# Side-chain swaps in an antibody against a sigma factor

The target is a Streptosporangiaceae sigma factor, possibly just one domain of it. Its site is an arginine-rich helical surface with an adjoining acidic loop.

Target sequence: MSGVEHDFGAFVAARATSLLRVAYLACGDETEAEDLLQTALERTYRKWDRVDHDNPEPYVRRVIVNAAISRARRRAVLSIVPMHSPPERPARGGGPG

Starting antibody Fv: VH: EVKLEESGGGLVQPGGSMKLSCVASGFDLNLVQLNWVRQSPEKGLEWVAEIFYKSSKWVTYYAESVKGRFTISSDKSKRSVYLQMNNLRAEDTGIYFCSLVDDVYDYWGQGTLVTVSS VL: QAVVTQESALTTSPGETVTLTCRSSTGAVTKKDDANWVQEKPDHLFTGLIGGTDDRVPGVPARFSGSLIGDKAALTITGAQTDDEAIYFCALSYSKSIVFGGGTKLTVL

The predicted pose of the binder on its target:
Amino acid sequence: MSGVEHDFGAFVAARATSLLRVAYLACGDETEAEDLLQTALERTYRKWDRVDHDNPEPYVRRVIVNAAISRARRRAVLSIVPMHSPPERPARGGGPG
Amino acid sequence: EVKLEESGGGLVQPGGSMKLSCVASGFDLNLVQLNWVRQSPEKGLEWVAEIFYKSSKWVTYYAESVKGRFTISSDKSKRSVYLQMNNLRAEDTGIYFCSLVDDVYDYWGQGTLVTVSS
Amino acid sequence: QAVVTQESALTTSPGETVTLTCRSSTGAVTKKDDANWVQEKPDHLFTGLIGGTDDRVPGVPARFSGSLIGDKAALTITGAQTDDEAIYFCALSYSKSIVFGGGTKLTVL
């Protein structure tokens, strides 16, 4: 394992739980929060040579929050429905929330 | 709100110098890779330089065509990134953008025109 | 020096699916190349669409998607609109540089 890969692995091991909480606070759903964190860590890994290894967590938090915002905007677009009543939950998976 | 605003372009003679500025708001400069990119009719889009913060230092990379003549720098207190261009050539003519290319936001400024002509 | 190649022009119609491609002179494009797609409209208005091969930039319509197809990066517009008429650039990231393609002029008739 190169020093770069070792440093990233150590960061993930140390911070994954706190970052998952950030993801949960950003989206409110445990399953979505896990997916958000996975996406953020994958992007961080590809950019690791440009991330500040002394303090990588703010970068990852930025990625998580922006991904959550992007997903919320997509849901709002897909839910262009008159606001006469509360939105109903989807009866099954595969639909937008 | 992420916003990038370039300034400092204009007309300059070959061999001259010019300094471009990019004012960046809505994010922490320590958390991004900020780039200068230029556009010309002859070459299309051309990446010029990159700056990012790592290990208590500002790290810089340059395109070969500008290395040794251009210097990218930052002043975090002014939320600004600069491009000092020396020994300008006609082929440096173009619209210069600051941009977060390949970043989560991937935002671009409006551009500033640099014309290098006798 | 790496060269990034795109189709110079493509034509599509409203409602159709069109795919733009991005090839590297150094070999197959992979996720490590962090393919980036940017739209240019008049007057020099650049909007980022896709970063990291397939990550849609916040606010970009869902009809835009990024992928790897064979040895190339690809931008797919599913259900093209007349407003999608623009020039599309791809960029690939190398260790200490970024290289743009020549851009694809997309016409929607």

All structures and binding effects here are computed, not measured. Numbering runs sequentially along each chain, rather than following an antibody scheme. Each design modifies, and is compared with, the best design so far.

## Heavy-chain L to I at position 31; light-chain P to M at 58, S to E at 97

Heavy-chain L31 rests on target P58 and R62. Light-chain P58 grazes target N66 and R73, and light-chain S97 grazes target R50. What is the predicted binding consequence?

Decline. No reliable complex emerges, so no single swap can be blamed.

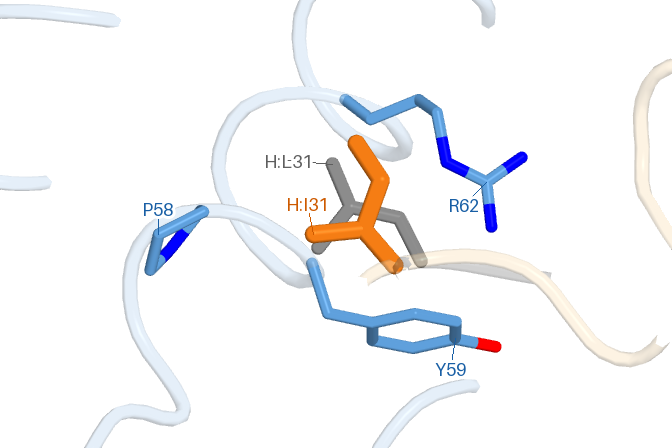
Heavy-chain L to I at 31 near target P58, Y59 and R62, with the old side chain gray, the new orange and target residues blue. Each close-up shows one of several predicted models, with close polar atoms joined by dashes; a bond that most other predictions lack is treated as absent in the text.

## Heavy-chain D to E at position 102, D to L at 103

In CDR-H3, D102 forms a salt bridge with target K47, and D103 with target R62. Are these swaps bad news?

Yes, predicted binding suffers, and placement becomes uncertain. Leucine cannot form a salt bridge, though either swap could be responsible.

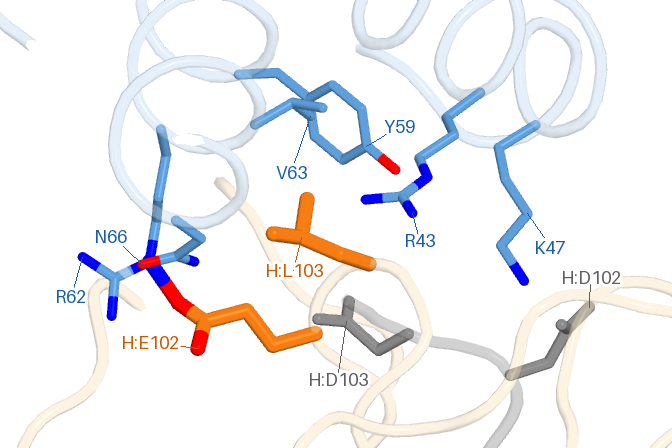
Heavy-chain swaps at 102 and 103 near target K47 and R62.

## Light-chain K to M at position 32

This CDR-L1 lysine has no lasting target contact. Should the swap be avoided?

Not necessarily; it is predicted to be neutral. Methionine lies against target R46 without evident benefit, and the starting design stays.

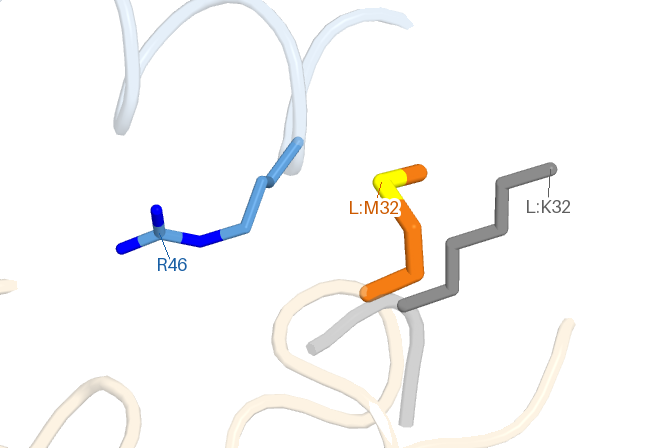
Light-chain K to M at 32 beside target R46.

## Heavy-chain D to E at position 102

D102 pairs with target K47. Would glutamate alone be preferred?

No, the starting design is predicted to bind better. The variant has no dependable pose. Charge is unchanged, so the extra carbon may fit poorly in these surroundings.

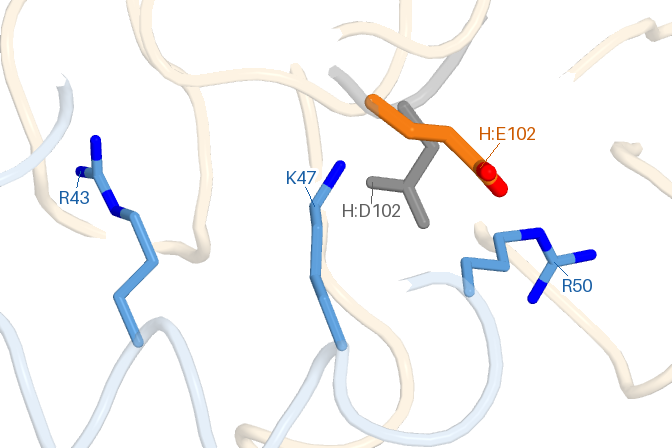
Heavy-chain D to E at 102 near target R43, K47 and R50.

## Heavy-chain L to H at position 31, Y to W at 53; light-chain P to Y at 58

Heavy-chain L31 sits on target P58 and R62, and heavy-chain Y53 brushes target R50 and D52. Light-chain P58 skims target N66 and R73. What happens to predicted binding?

It declines. The swaps add bulky rings, but without a trustworthy complex, crowding is only a guess.

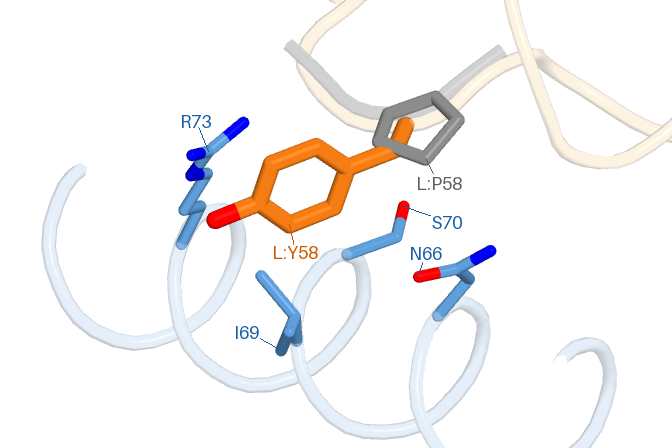
Light-chain P to Y at 58, overlaid on the earlier pose, near target N66 and R73.

## Heavy-chain E to I at position 50; light-chain D to N at 34, S to A at 95

Heavy-chain E50 pairs with target R50, and light-chain D34 with target R46 and K47. Light-chain S95 makes a backbone hydrogen bond to target R50. Is this bad news?

Yes, predicted binding suffers badly, with no clear pose. Removing two acids that face positive charges plausibly contributes.

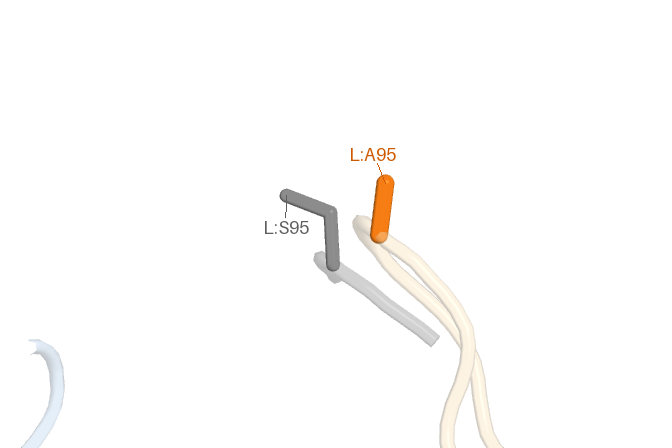
Light-chain S to A at 95, overlaid on the earlier pose, with no target residue close enough to draw.

## Heavy-chain L to F at position 29, S to N at 55

L29 has no persistent target contact; S55 makes a backbone hydrogen bond to target D52. Should these swaps be avoided?

No, they greatly boost predicted binding, and both carry forward. N55 keeps that bond and adds one to target H53's backbone, which suits an amide. F29 still makes no steady contact.

The pose also shifts. Heavy-chain L31 trades target R62 for Y59, heavy-chain Q33 hydrogen-bonds to target K47, and heavy-chain D102 pairs with target R62. Neither swap can be credited alone.

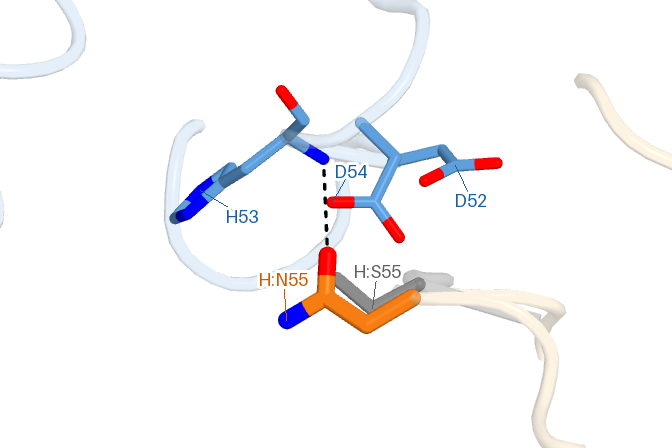
Heavy-chain S to N at 55 near target D52, H53 and D54, with the old binder overlaid on the new pose.

## Heavy-chain Y to H at position 53; light-chain P to E at 58

Heavy-chain Y53 brushes target R50 and D52; light-chain P58 grazes target R73. Would this design be preferred?

No, neither is predicted to bind better, so the swaps are dropped. The histidine hydrogen-bonds to target D52 and the glutamate pairs with target R73, but heavy-chain D103 stops resting on target N66. Gains and losses may cancel.

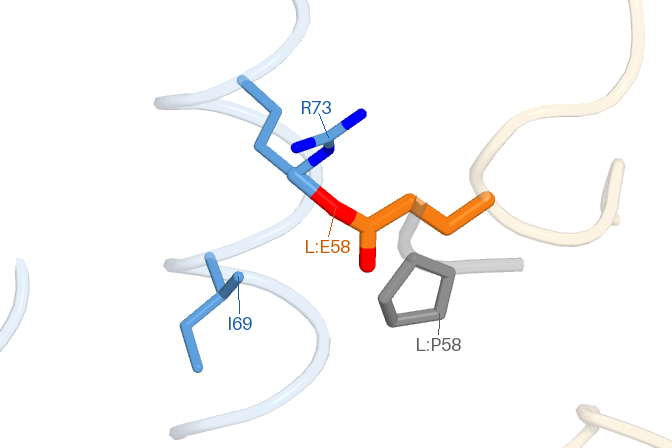
Light-chain P to E at 58 near target I69 and R73.

## Heavy-chain F to I at position 52, S to D at 56

F52 lies against target R50; S56 skims target D52 and D54. What is predicted for binding?

Decline, and a steep one, with no credible pose. Losing a ring suited to arginine could hurt, as could adding an acid beside acids.

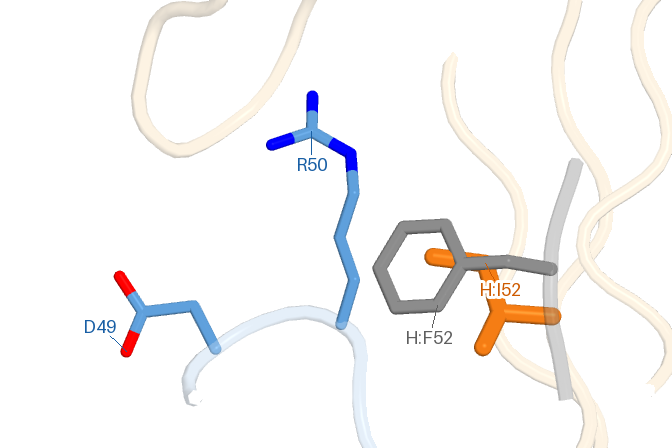
Heavy-chain F to I at 52 near target D49 and R50.

## Light-chain R to K at position 56, S to T at 95

R56 sits near the like-charged target R74; S95 makes its backbone bond to target R50. Are these conservative swaps bad news?

Yes, predicted binding drops. K56 has no steady contact and T95 keeps the bond. Light-chain D34 and D55 gain salt bridges, but heavy-chain D103 loses target N66, which may outweigh them.

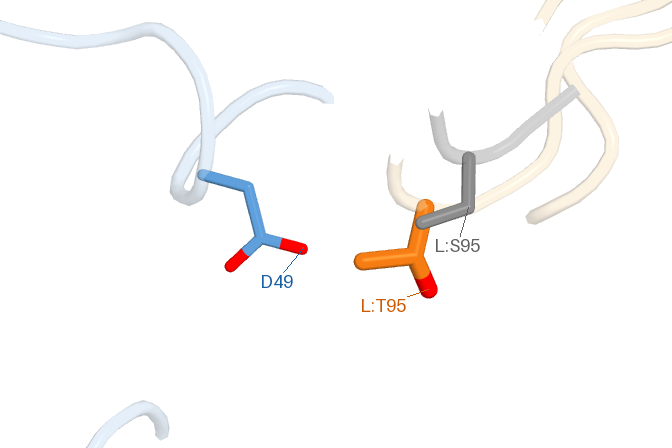
Light-chain S to T at 95 near target D49.

## Heavy-chain L to H at position 31, D to A at 103

L31 rests on target P58 and Y59. D103 now pairs with target R43, hydrogen-bonds to target K47 and N66, and touches target V63. Should these swaps be avoided?

Yes, predicted binding drops sharply, leaving the pose unresolved. Alanine cannot supply aspartate's polar side-chain contacts, and histidine may suit the hydrophobic patch less.

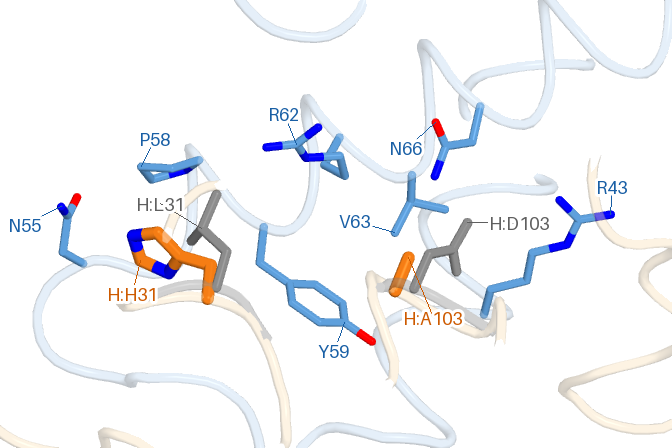
Heavy-chain swaps at 31 and 103 near target R43, P58, Y59 and N66.

## Heavy-chain Q to L at position 33, D to G at 103; light-chain K to R at 32

Heavy-chain Q33 hydrogen-bonds to target K47 and touches target R50. Heavy-chain D103 engages target R43, K47, V63 and N66. Light-chain K32 grazes target R46. Would this design be preferred?

No, the best design so far is predicted to bind far better. No reliable complex forms, perhaps because two polar anchors disappear together.

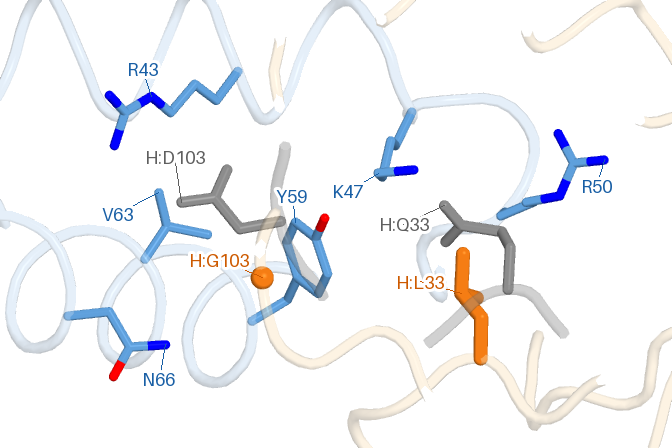
Heavy-chain swaps at 33 and 103 near target R43, K47, R50 and N66.

## Heavy-chain D to E at position 102, with F29 and N55 present

D102 now pairs with target R62. What is the predicted consequence, in brief?

A large decline. E102 merely brushes target K47, and heavy-chain D103 loses target N66. Light-chain D34 gains a salt bridge to target K47, apparently too little to compensate.

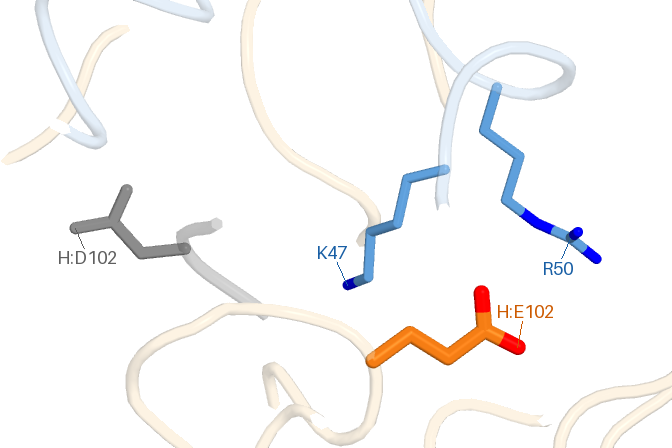
Heavy-chain D to E at 102 near target K47 and R50, with the old binder overlaid on the new pose.

## Light-chain K to M at position 32, with heavy-chain F29 and N55 present

K32 grazes target R46. Is methionine bad news here?

No, predicted binding rises, and the swap is kept. M32 settles against target R46, and heavy-chain K54 gains contact with target V51. An uncharged chain probably suits this arginine better, though the earlier neutral result suggests context matters.

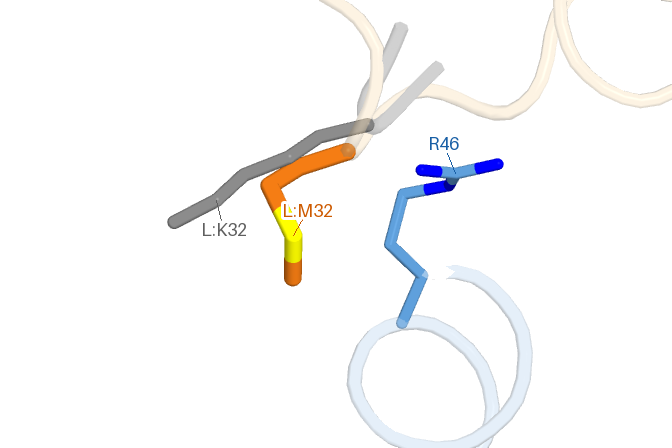
Light-chain K to M at 32 beside target R46.

## Heavy-chain Q to D at position 33; light-chain D to E at 55, S to E at 95

Heavy-chain Q33 contacts target K47 and R50, light-chain D55 pairs with target R43, and light-chain S95 bonds to target R50. Should these swaps be avoided?

Together, yes: predicted binding plunges, with no dependable pose. Extra negative charge apparently does not guarantee a fit to this basic surface.

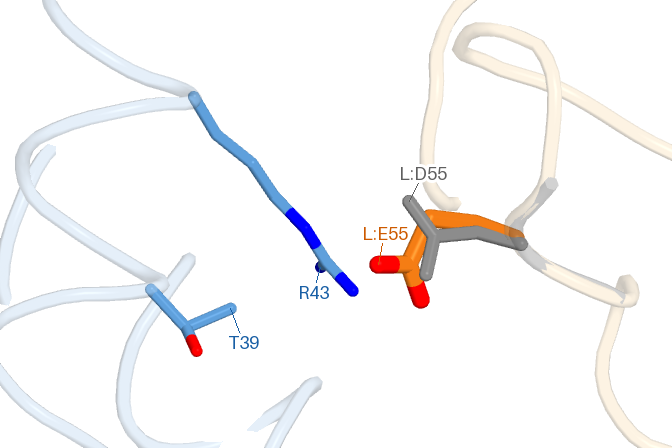
Light-chain D to E at 55, overlaid on the earlier pose, near target T39 and R43.

## Heavy-chain D to E at position 102, with light-chain M32 present

D102 still pairs with target R62. Would glutamate be preferred now?

No, the best design so far is predicted to bind much better. The variant's placement is uncertain; the longer chain may again fit its surroundings poorly.

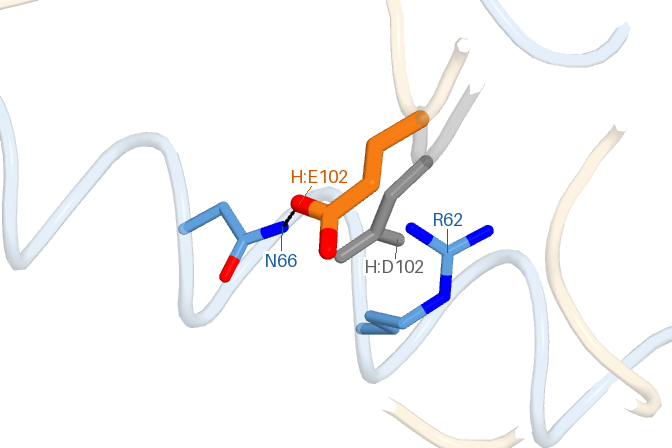
Heavy-chain D to E at 102 near target R62 and N66.

## Heavy-chain D to E at position 102; light-chain D to E at 55, I to R at 98

Heavy-chain D102 pairs with target R62, and light-chain D55 with target R43. Light-chain I98 has no lasting contact. What is predicted for binding?

Improvement. All three swaps carry forward. Both glutamates keep their salt bridges and also lie against those arginines, while light-chain R98 makes no steady contact. Since heavy-chain E102 alone lowers predicted binding, the light-chain swaps may help accommodate it, though the contacts do not show how.

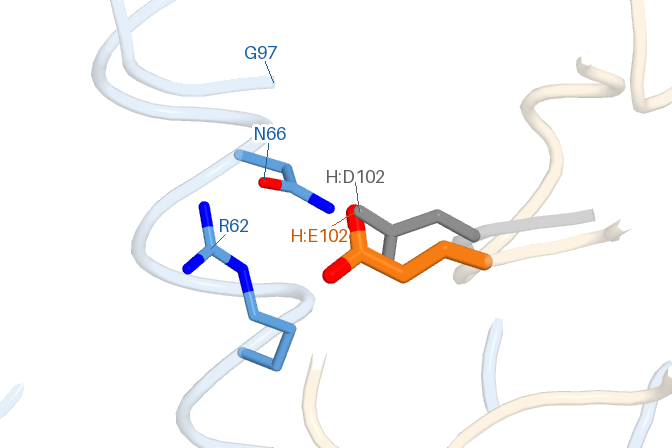
Heavy-chain D to E at 102 near target R62 and N66.

## Heavy-chain V to I at position 101

This CDR-H3 valine just brushes target K47. Is one more carbon bad news?

Yes, predicted binding suffers greatly, and the swap is dropped. Isoleucine makes the same faint contact, so the contacts leave this unexplained.

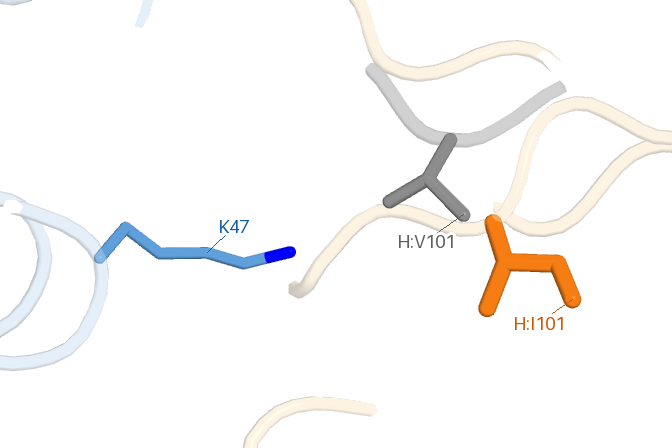
Heavy-chain V to I at 101 beside target K47.

## What this target wants

The best design overall carries heavy-chain F29, N55 and E102 with light-chain M32, E55 and R98. Its interface is modelled with confidence, and its predicted binding far exceeds the starting design's.

Final sequence: VH: EVKLEESGGGLVQPGGSMKLSCVASGFDFNLVQLNWVRQSPEKGLEWVAEIFYKNSKWVTYYAESVKGRFTISSDKSKRSVYLQMNNLRAEDTGIYFCSLVEDVYDYWGQGTLVTVSS VL: QAVVTQESALTTSPGETVTLTCRSSTGAVTKMDDANWVQEKPDHLFTGLIGGTDERVPGVPARFSGSLIGDKAALTITGAQTDDEAIYFCALSYSKSRVFGGGTKLTVL

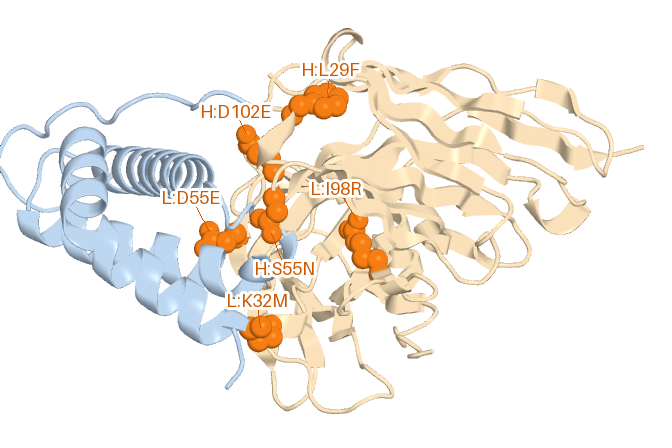
The final complex, with the target pale blue, the binder pale orange and changed side chains as orange spheres.

The predictions favor well-placed acids: heavy-chain E50 at target R50, heavy-chain position 102 at target R62, and heavy-chain D103 and light-chain position 55 at target R43. Polar heavy-chain Q33 and N55 hydrogen-bond to target K47 and the acidic loop, respectively. Hydrophobic side chains complete the fit: heavy-chain L31 on target P58 and Y59, heavy-chain F52 on target R50, and light-chain M32 on target R46.

The predictions disfavor lengthening heavy-chain 102 alone or replacing heavy-chain V101 with isoleucine. Designs that strip the acid from heavy-chain 50 or 103 also fare worse, though always alongside other swaps. Charge, length and neighboring residues need to be judged together.